Substitutions in a minibinder against an archaeal ArnR1-like winged helix-turn-helix protein

The target is an ArnR1-like winged helix-turn-helix domain-containing protein from a Nitrososphaeria archaeon, possibly represented here by a single domain. Nothing below is measured in a laboratory: structures and outcomes alike are computed predictions.

Target sequence: MGRRGKIEIYMDILESALDGKGATNLSYRASLSYVQFQKSLEKLLDRGLLKIDDKTKLYKTTEHGRKLLKHWKKMERILGA

The starting design, a 64-residue minibinder: MDYEKILKESKSDEEFIDRVIKRLKKSGASPEEVRSALVEAADQMEGGLEKIPLITEKAKEAFQ

Computed backbone of the complex, before any changes:
Amino acid sequence: MGRRGKIEIYMDILESALDGKGATNLSYRASLSYVQFQKSLEKLLDRGLLKIDDKTKLYKTTEHGRKLLKHWKKMERILGA
Amino acid sequence: MDYEKILKESKSDEEFIDRVIKRLKKSGASPEEVRSALVEAADQMEGGLEKIPLITEKAKEAFQ
């Protein structure tokens, strides 16, 4: 209850990576341990919600990820805090 | 709420979400309680991330 759930963590990462972020910066913004962060990245990459740019090594939210995030934000507005 | 039991009794993800929402409405859950419950329901589902659009539309229909 006091910590974010997995879905909330994923959405925070997707939002942070909209403009592309390196692993260190993204981990810091997610406020996660190294192990938890790596597991979250692995999940998001596997689901095609996040990608890594081969040249820059930056993580960036995919189009699929942006659509998912849009729905998430809509749900937050409907049921907002 | 016993998400595992409801999930086992449901024939689909859509039915699972509908059943969760129905219980929340009967209990008079606050918007924050509803949001927390739906996020937890998504955590219980296989592919729950991909179901956020479905959950969002169901929430809109039920609570907006």

The site is mostly helical. It brings together the target's I7, E8 and Y10 near the N-terminus, R47 and L49 in mid-chain, and a C-terminal stretch bearing L68, H71, W72, K74, M75, I78 and L79. The binder meets it mainly with helices 3 and 4. Each trial is made from, and compared with, the parent sequence, meaning the best design so far.

Trial 1. L49Y and K60F both alter helix 4. The binder's L49 lies against the target's I7, Y10, L49 and L68, while its K60 touches target I78, near the like-charged K74. The pair comes out far behind in the prediction. The tyrosine hydrogen-bonds to target R47 and reaches K43 but leaves I7 and L68; the phenylalanine stays on I78. Binder R35 also loses its salt bridge to target E8. The tyrosine may fit its nonpolar patch poorly, though neither substitution is tested alone.

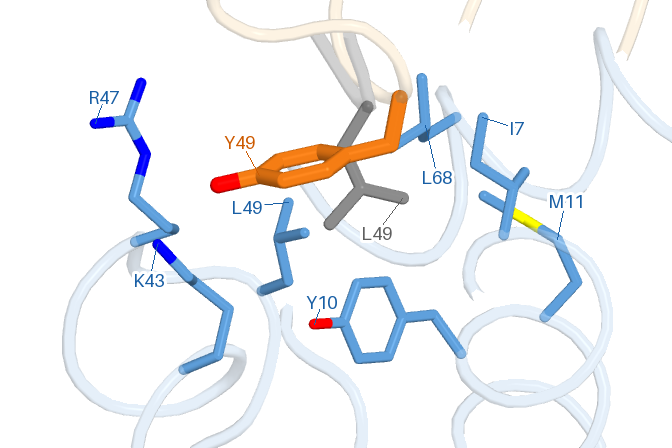
L49Y near target I7, Y10, R47 and L68, with the old side chain gray, the new one orange and target residues blue. Dashes in these pictures mark polar contacts in a single prediction; the text goes by what most predictions agree on, which may be fewer bonds.

Trial 2. D43E lengthens a helix 3 residue that grazes target G5, K6 and I7, and P53L replaces a helix 4 proline resting on target L68 and H71. In the prediction, this variant comes out far behind. The glutamate hydrogen-bonds to the backbone of K6 and I7, and the leucine keeps the proline's partners. However, binder A42 leaves target I7 and binder E57 loses its salt bridge to target K74, suggesting that the larger side chains disturb the wider fit.

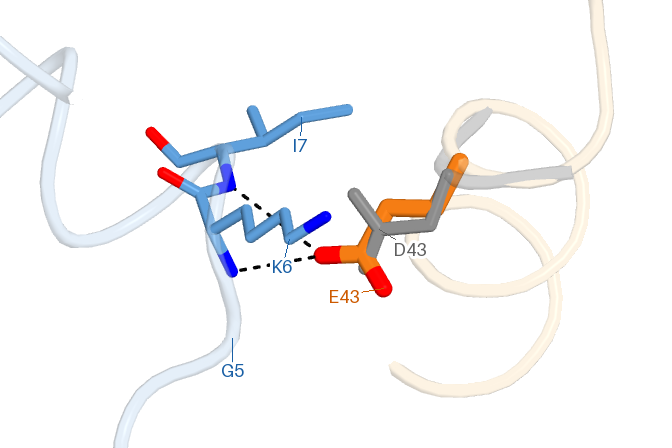
D43E beside target G5, K6 and I7.

Trial 3. E32R and R35A fall in helix 3, where E32 only brushes target L79 and A81, and R35 pairs with target E8 while leaning on L79. The design comes out behind in the prediction. Both new residues touch L79, and the alanine also meets I78, but binder P31 and V34 leave L79 and the E57 bridge to target K74 opens. Losing the long, charged side chain at 35 is a plausible cause, despite new contacts with target M75 and R47.

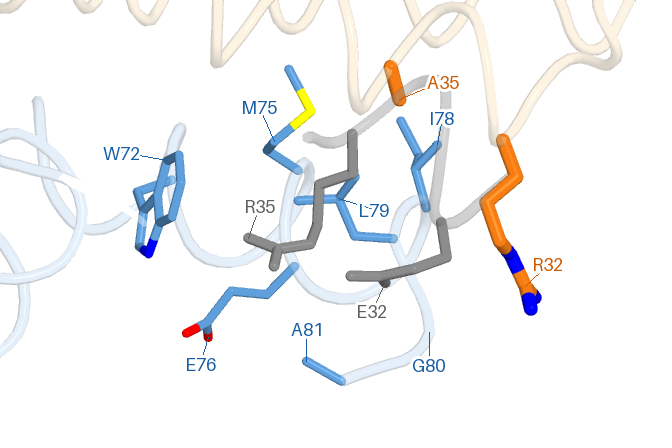
R35A and E32R near target W72, I78, L79 and A81.

Trial 4. P53D alone replaces the proline that sits against target L68 and H71. The prediction puts it far behind the parent sequence. Aspartate keeps H71 but loses L68. A carboxylate is probably a poor neighbour for that leucine, and the proline's rigid ring may also help to shape helix 4.

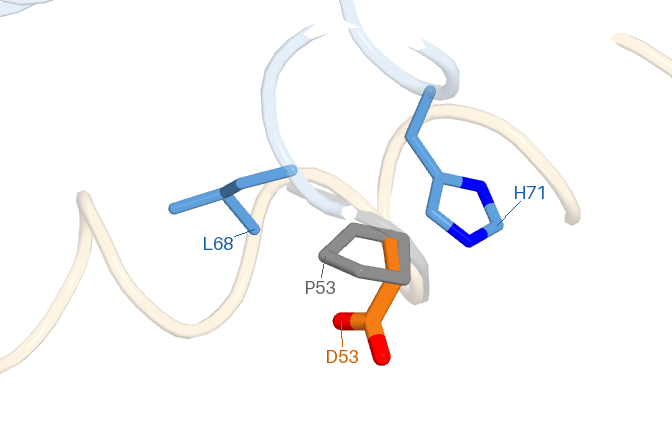
P53D with target L68 and H71.

Trial 5. I52A shortens a helix 4 residue lodged among target I7, H71 and W72, and I55L reshapes one in slight contact with target M75. Together they come out behind in the prediction. The alanine retains only W72, which the leucine now touches too. Helix 3 rearranges its contacts, with binder P31 and R35 leaving target L79. Alanine likely underfills a space that isoleucine occupies well.

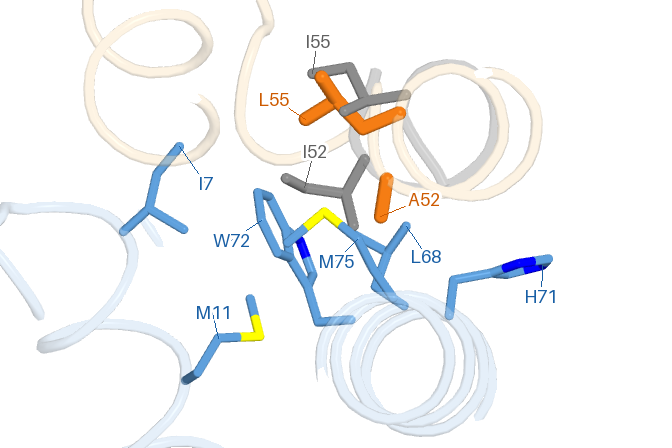
I52A and I55L among target I7, H71, W72 and M75.

Trial 6. E50I and E57D change two helix 4 glutamates, which form salt bridges with target R47 and K74, respectively. Here the variant ends up behind in the prediction. The isoleucine rests against R47 but cannot pair with its charge, and the shorter aspartate finds no lasting partner. Either missing bridge could account for the result.

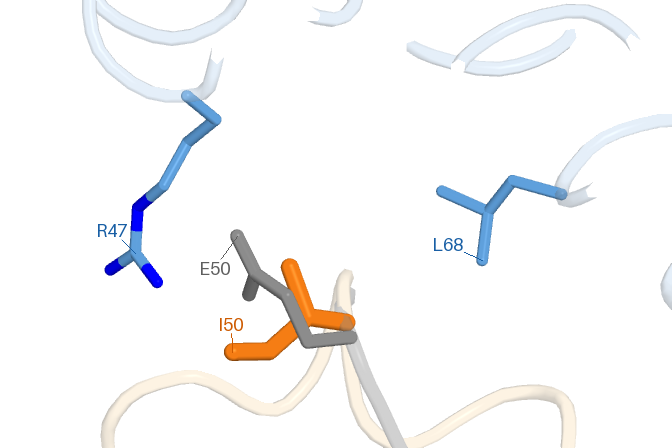
E50I near target R47 and L68.

Trial 7. D43T replaces the aspartate at the edge of target G5, K6 and I7, while I52V trims the isoleucine that touches target I7, H71 and W72. This combination comes out far behind in the prediction. The binder shifts, leaving the valine with only H71 and giving the threonine a backbone-mediated hydrogen bond to target R47. Binder A42 and L49 also leave target I7. A smaller residue at 52 may again weaken the seating, although the shift cannot be assigned to one substitution.

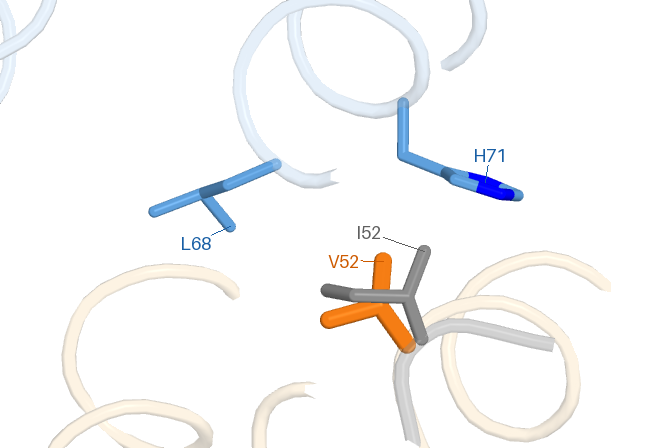
I52V near target L68 and H71, with the old binder laid onto the new pose.

Trial 8. R35F replaces the arginine that meets target E8 and L79, and G48F enlarges a helix 4 glycine that just reaches target I7. The prediction leaves the pair far behind. F35 spreads across target E8, W72, M75, E76 and L79, and F48 covers I7 and Y10, but the salt bridge is gone and binder L49 loses I7. The added aromatic surface apparently does not repay what it displaces.

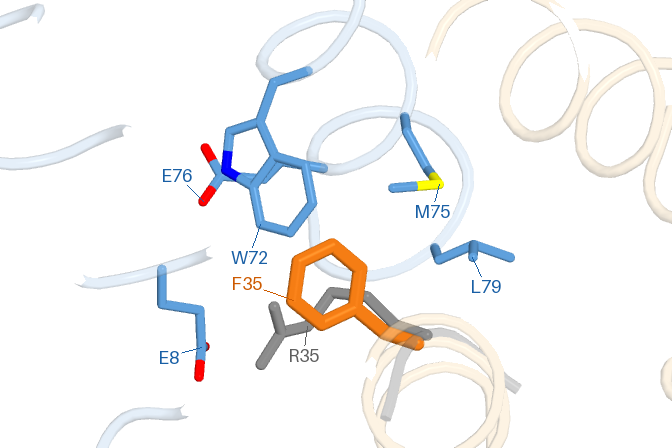
R35F with target E8, W72, M75, E76 and L79.

Trial 9. E32D shortens the glutamate skirting target L79 and A81, and R35Q neutralizes the partner of target E8 and L79. Against the parent sequence, the result is far behind in the prediction. The aspartate makes no steady contact, the glutamine keeps only L79, and binder P31 leaves that leucine. Like the alanine and phenylalanine variants, this suggests that position 35 benefits from a positive charge, though each carries a second substitution.

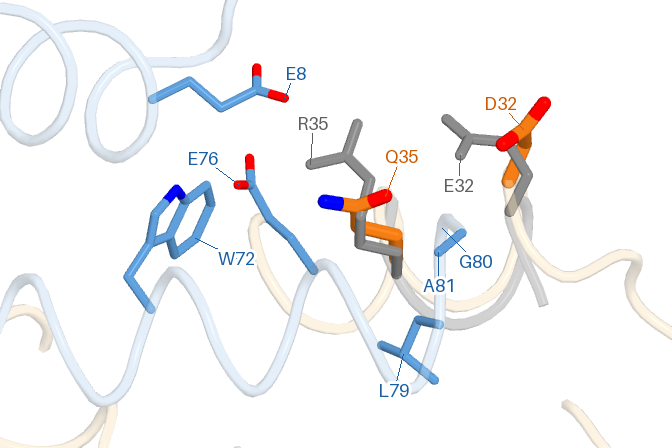
R35Q and E32D near target E8, E76 and L79.

Trial 10. L49Q and E50H replace the binder leucine set among target I7, Y10, L49 and L68 and the glutamate paired with target R47. The variant comes out far behind in the prediction. Its placement on the target is too uncertain for contacts to be read. Putting a polar amide into a nonpolar patch while removing the adjacent salt bridge may deprive helix 4 of its anchor.

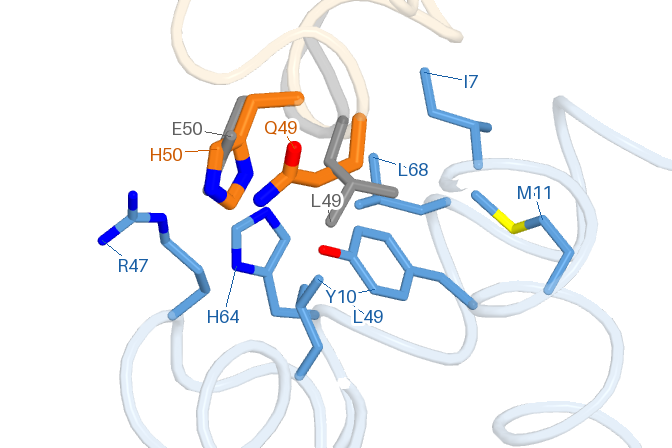
L49Q and E50H with target I7, Y10, R47 and L68.

Trial 11. D43K reverses the charge of the residue lightly touching target G5, K6 and I7. It falls behind in the prediction. The lysine lies against I7, while binder A42 loses that contact and binder I55 gains target M75. Exposed backbone amides near the start of a target helix would be expected to suit an acid better than a base, although charge cannot be everything, given the glutamate variant in trial 2.

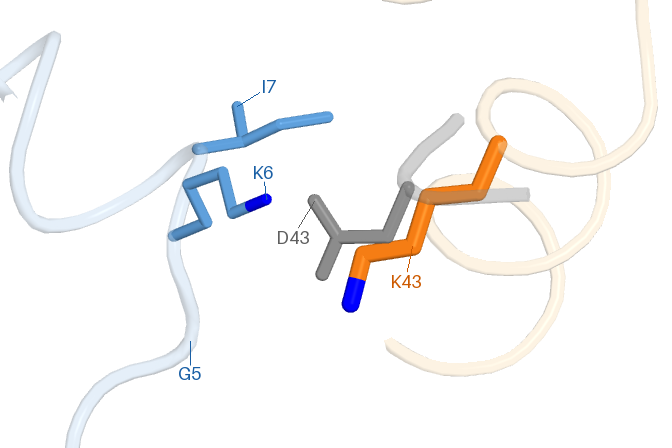
D43K beside target G5, K6 and I7.

Trial 12. E50T changes only the glutamate that bridges to target R47. The parent sequence comes out ahead of it in the prediction. Threonine makes no steady contact, and binder A42 slips off target I7. A short, neutral side chain seems unable to replace the reach and charge of glutamate.

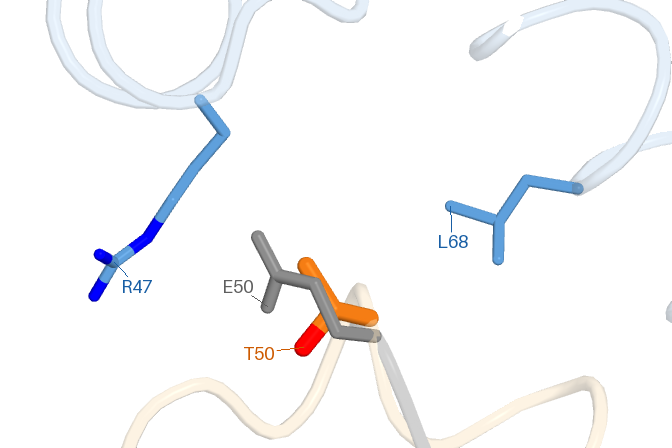
E50T near target R47 and L68.

Trial 13. P53S puts a small polar residue in place of the proline touching target L68 and H71. It comes out far behind in the prediction. Like aspartate, serine keeps H71 and loses L68, so an unwanted charge cannot be the whole explanation. Since the leucine variant keeps both contacts and also trails, albeit alongside D43E, proline's particular shape may matter.

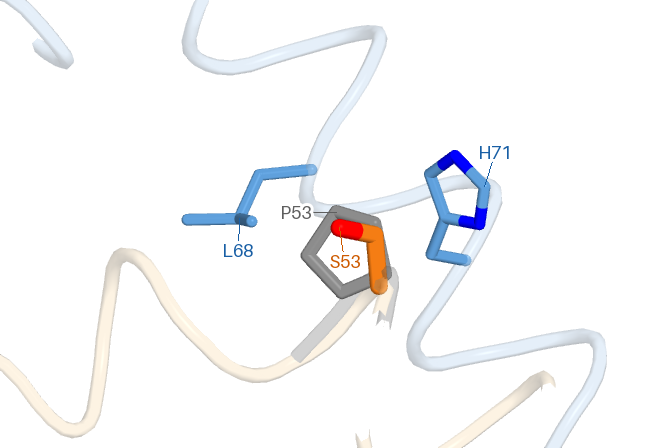
P53S with target L68 and H71.

Trial 14. G47D adds a side chain in the loop before helix 4, where the binder's glycine has no steady contact. The design comes out ahead in the prediction. The new aspartate forms a salt bridge with target R47, which probably helps because it adds a complementary charge without giving up an existing contact. G47D is carried into the parent sequence.

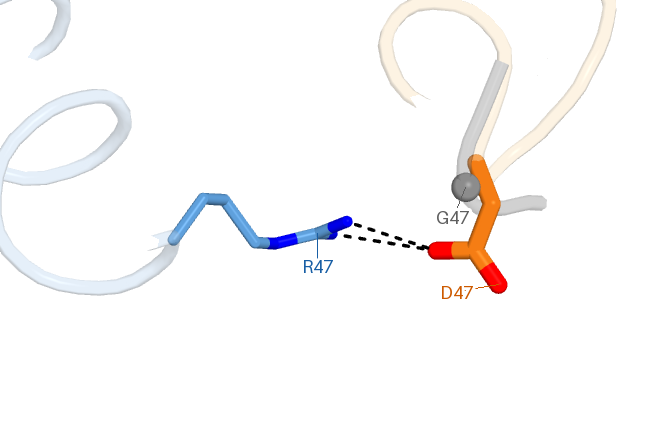
G47D beside target R47.

Trial 15. L49M replaces the binder leucine, which in the new parent sequence touches target I7, Y10 and L68. The two designs come out about level in the prediction. Methionine keeps I7 and Y10 and reaches target K43, L44, R47 and L49, while binder D47 gains a bridge to K43. Both the methionine and binder I52 are now off target L68, so gains and losses may cancel. The leucine is retained.

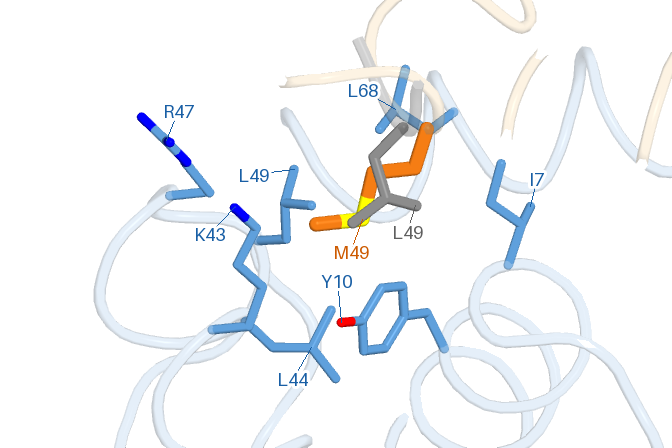
L49M among target I7, Y10, K43, L44, R47, L49 and L68.

Trial 16. E32Y and E50Y replace one glutamate that grazes target L79 and another that pairs with target R47. The prediction places this variant behind. Y32 has no lasting partner, while Y50 lies along R47 and hydrogen-bonds to its backbone. Binder P31 and R35 leave target L79, and binder I52 leaves target M11. The new hydrogen bond probably does not offset these losses and the missing salt bridge.

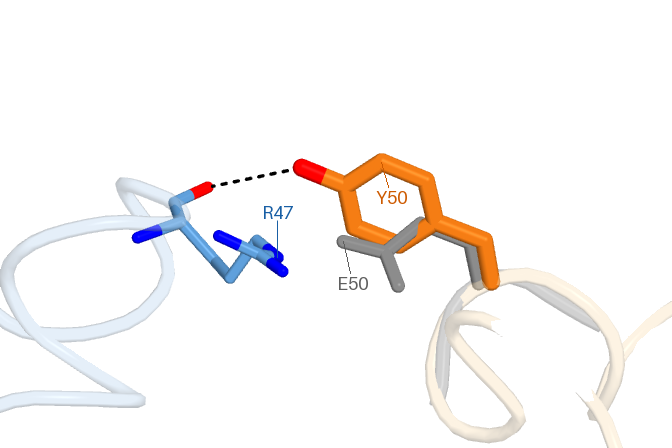
E50Y beside target R47.

Trial 17. E32R reverses the charge at the fringe of target L79, and L49I reshapes the binder leucine touching target I7, Y10 and L68. The pair comes out ahead in the prediction. R32 remains peripheral, whereas the isoleucine keeps Y10 and L68 and exchanges I7 for target M11 and L49. Binder E50 trades its bridge with target R47 for a hydrogen bond to H64, binder D47 settles against R47, and binder R35 gains target W72. A better nonpolar fit is plausible, but neither substitution is isolated. Both enter the parent sequence.

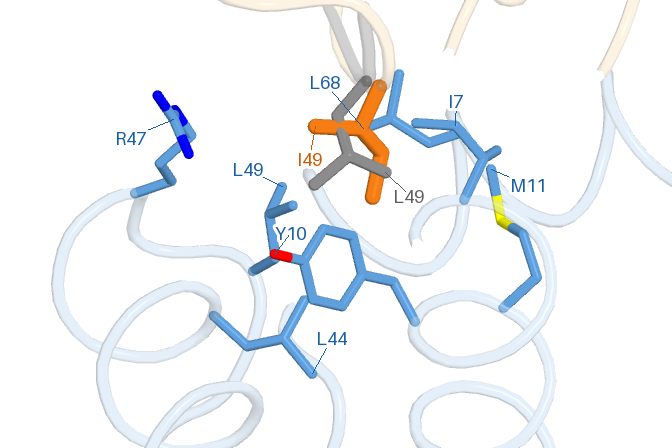
L49I among target I7, Y10, M11, L49 and L68.

Trial 18. R32L replaces the arginine just reaching target L79. T56G removes a helix 4 side chain that hydrogen-bonds to the backbone of target H71 and nestles against H71, K74 and M75. This design comes out behind in the prediction. The leucine has no steady contact, and the glycine only brushes target M75 and I78. Binder P31 and R35 leave target L79, and binder I52 leaves M75. Losing threonine's hydrogen bond and packing is the likelier cause, and glycine may also loosen the helix.

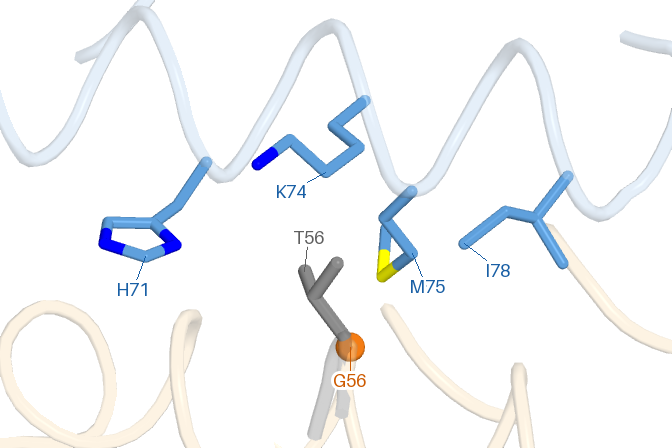
T56G near target H71, K74, M75 and I78.

The best design overall is that of trial 17, carrying E32R, G47D and L49I. It comes out far ahead of the starting design in the prediction, and its interface is modelled with confidence.

Final sequence: MDYEKILKESKSDEEFIDRVIKRLKKSGASPREVRSALVEAADQMEDGIEKIPLITEKAKEAFQ

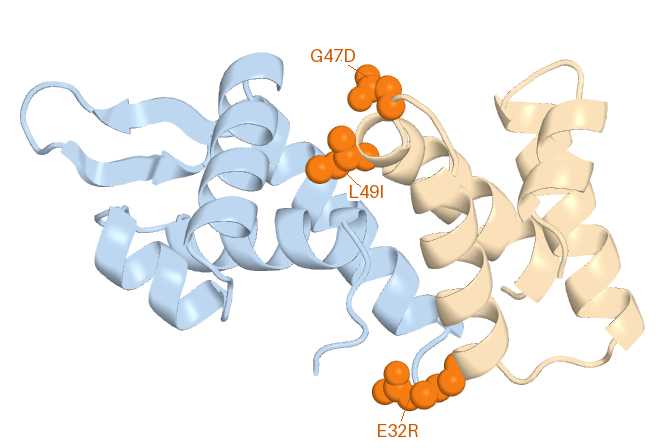
The final complex, with the target pale blue, the binder pale orange and side chains that differ from the start as orange spheres.

For this target, the predictions favor a closely fitted nonpolar core on the binder's helix 4. Position 49 suits an aliphatic side chain facing target Y10, M11, L49 and L68, with isoleucine in the best design and methionine about equal to leucine. Position 52 suits isoleucine, spanning target I7, M11, H71, W72 and M75. Proline at 53 meets target L68 and H71, and threonine at 56 hydrogen-bonds to the H71 backbone. At the end of the site, binder P31, V34 and F63 gather around target L79.

Around this core, the predictions favor complementary polar groups: aspartate at binder position 47 for target R47, glutamate at 50 for R47 or H64, and glutamate at 57 for K74. Aspartate at 43 meets the backbone of target K6 and I7, and arginine at 35 pairs with target E8 at the start and E76 in the final design. The clearest changes to avoid, being tested singly, are aspartate or serine at 53, lysine at 43 and threonine at 50. Paired substitutions also argue, less directly, against shrinking 52 or 56, removing the charge at 35, placing tyrosine or glutamine at 49, and adding aromatic bulk merely to cover more surface.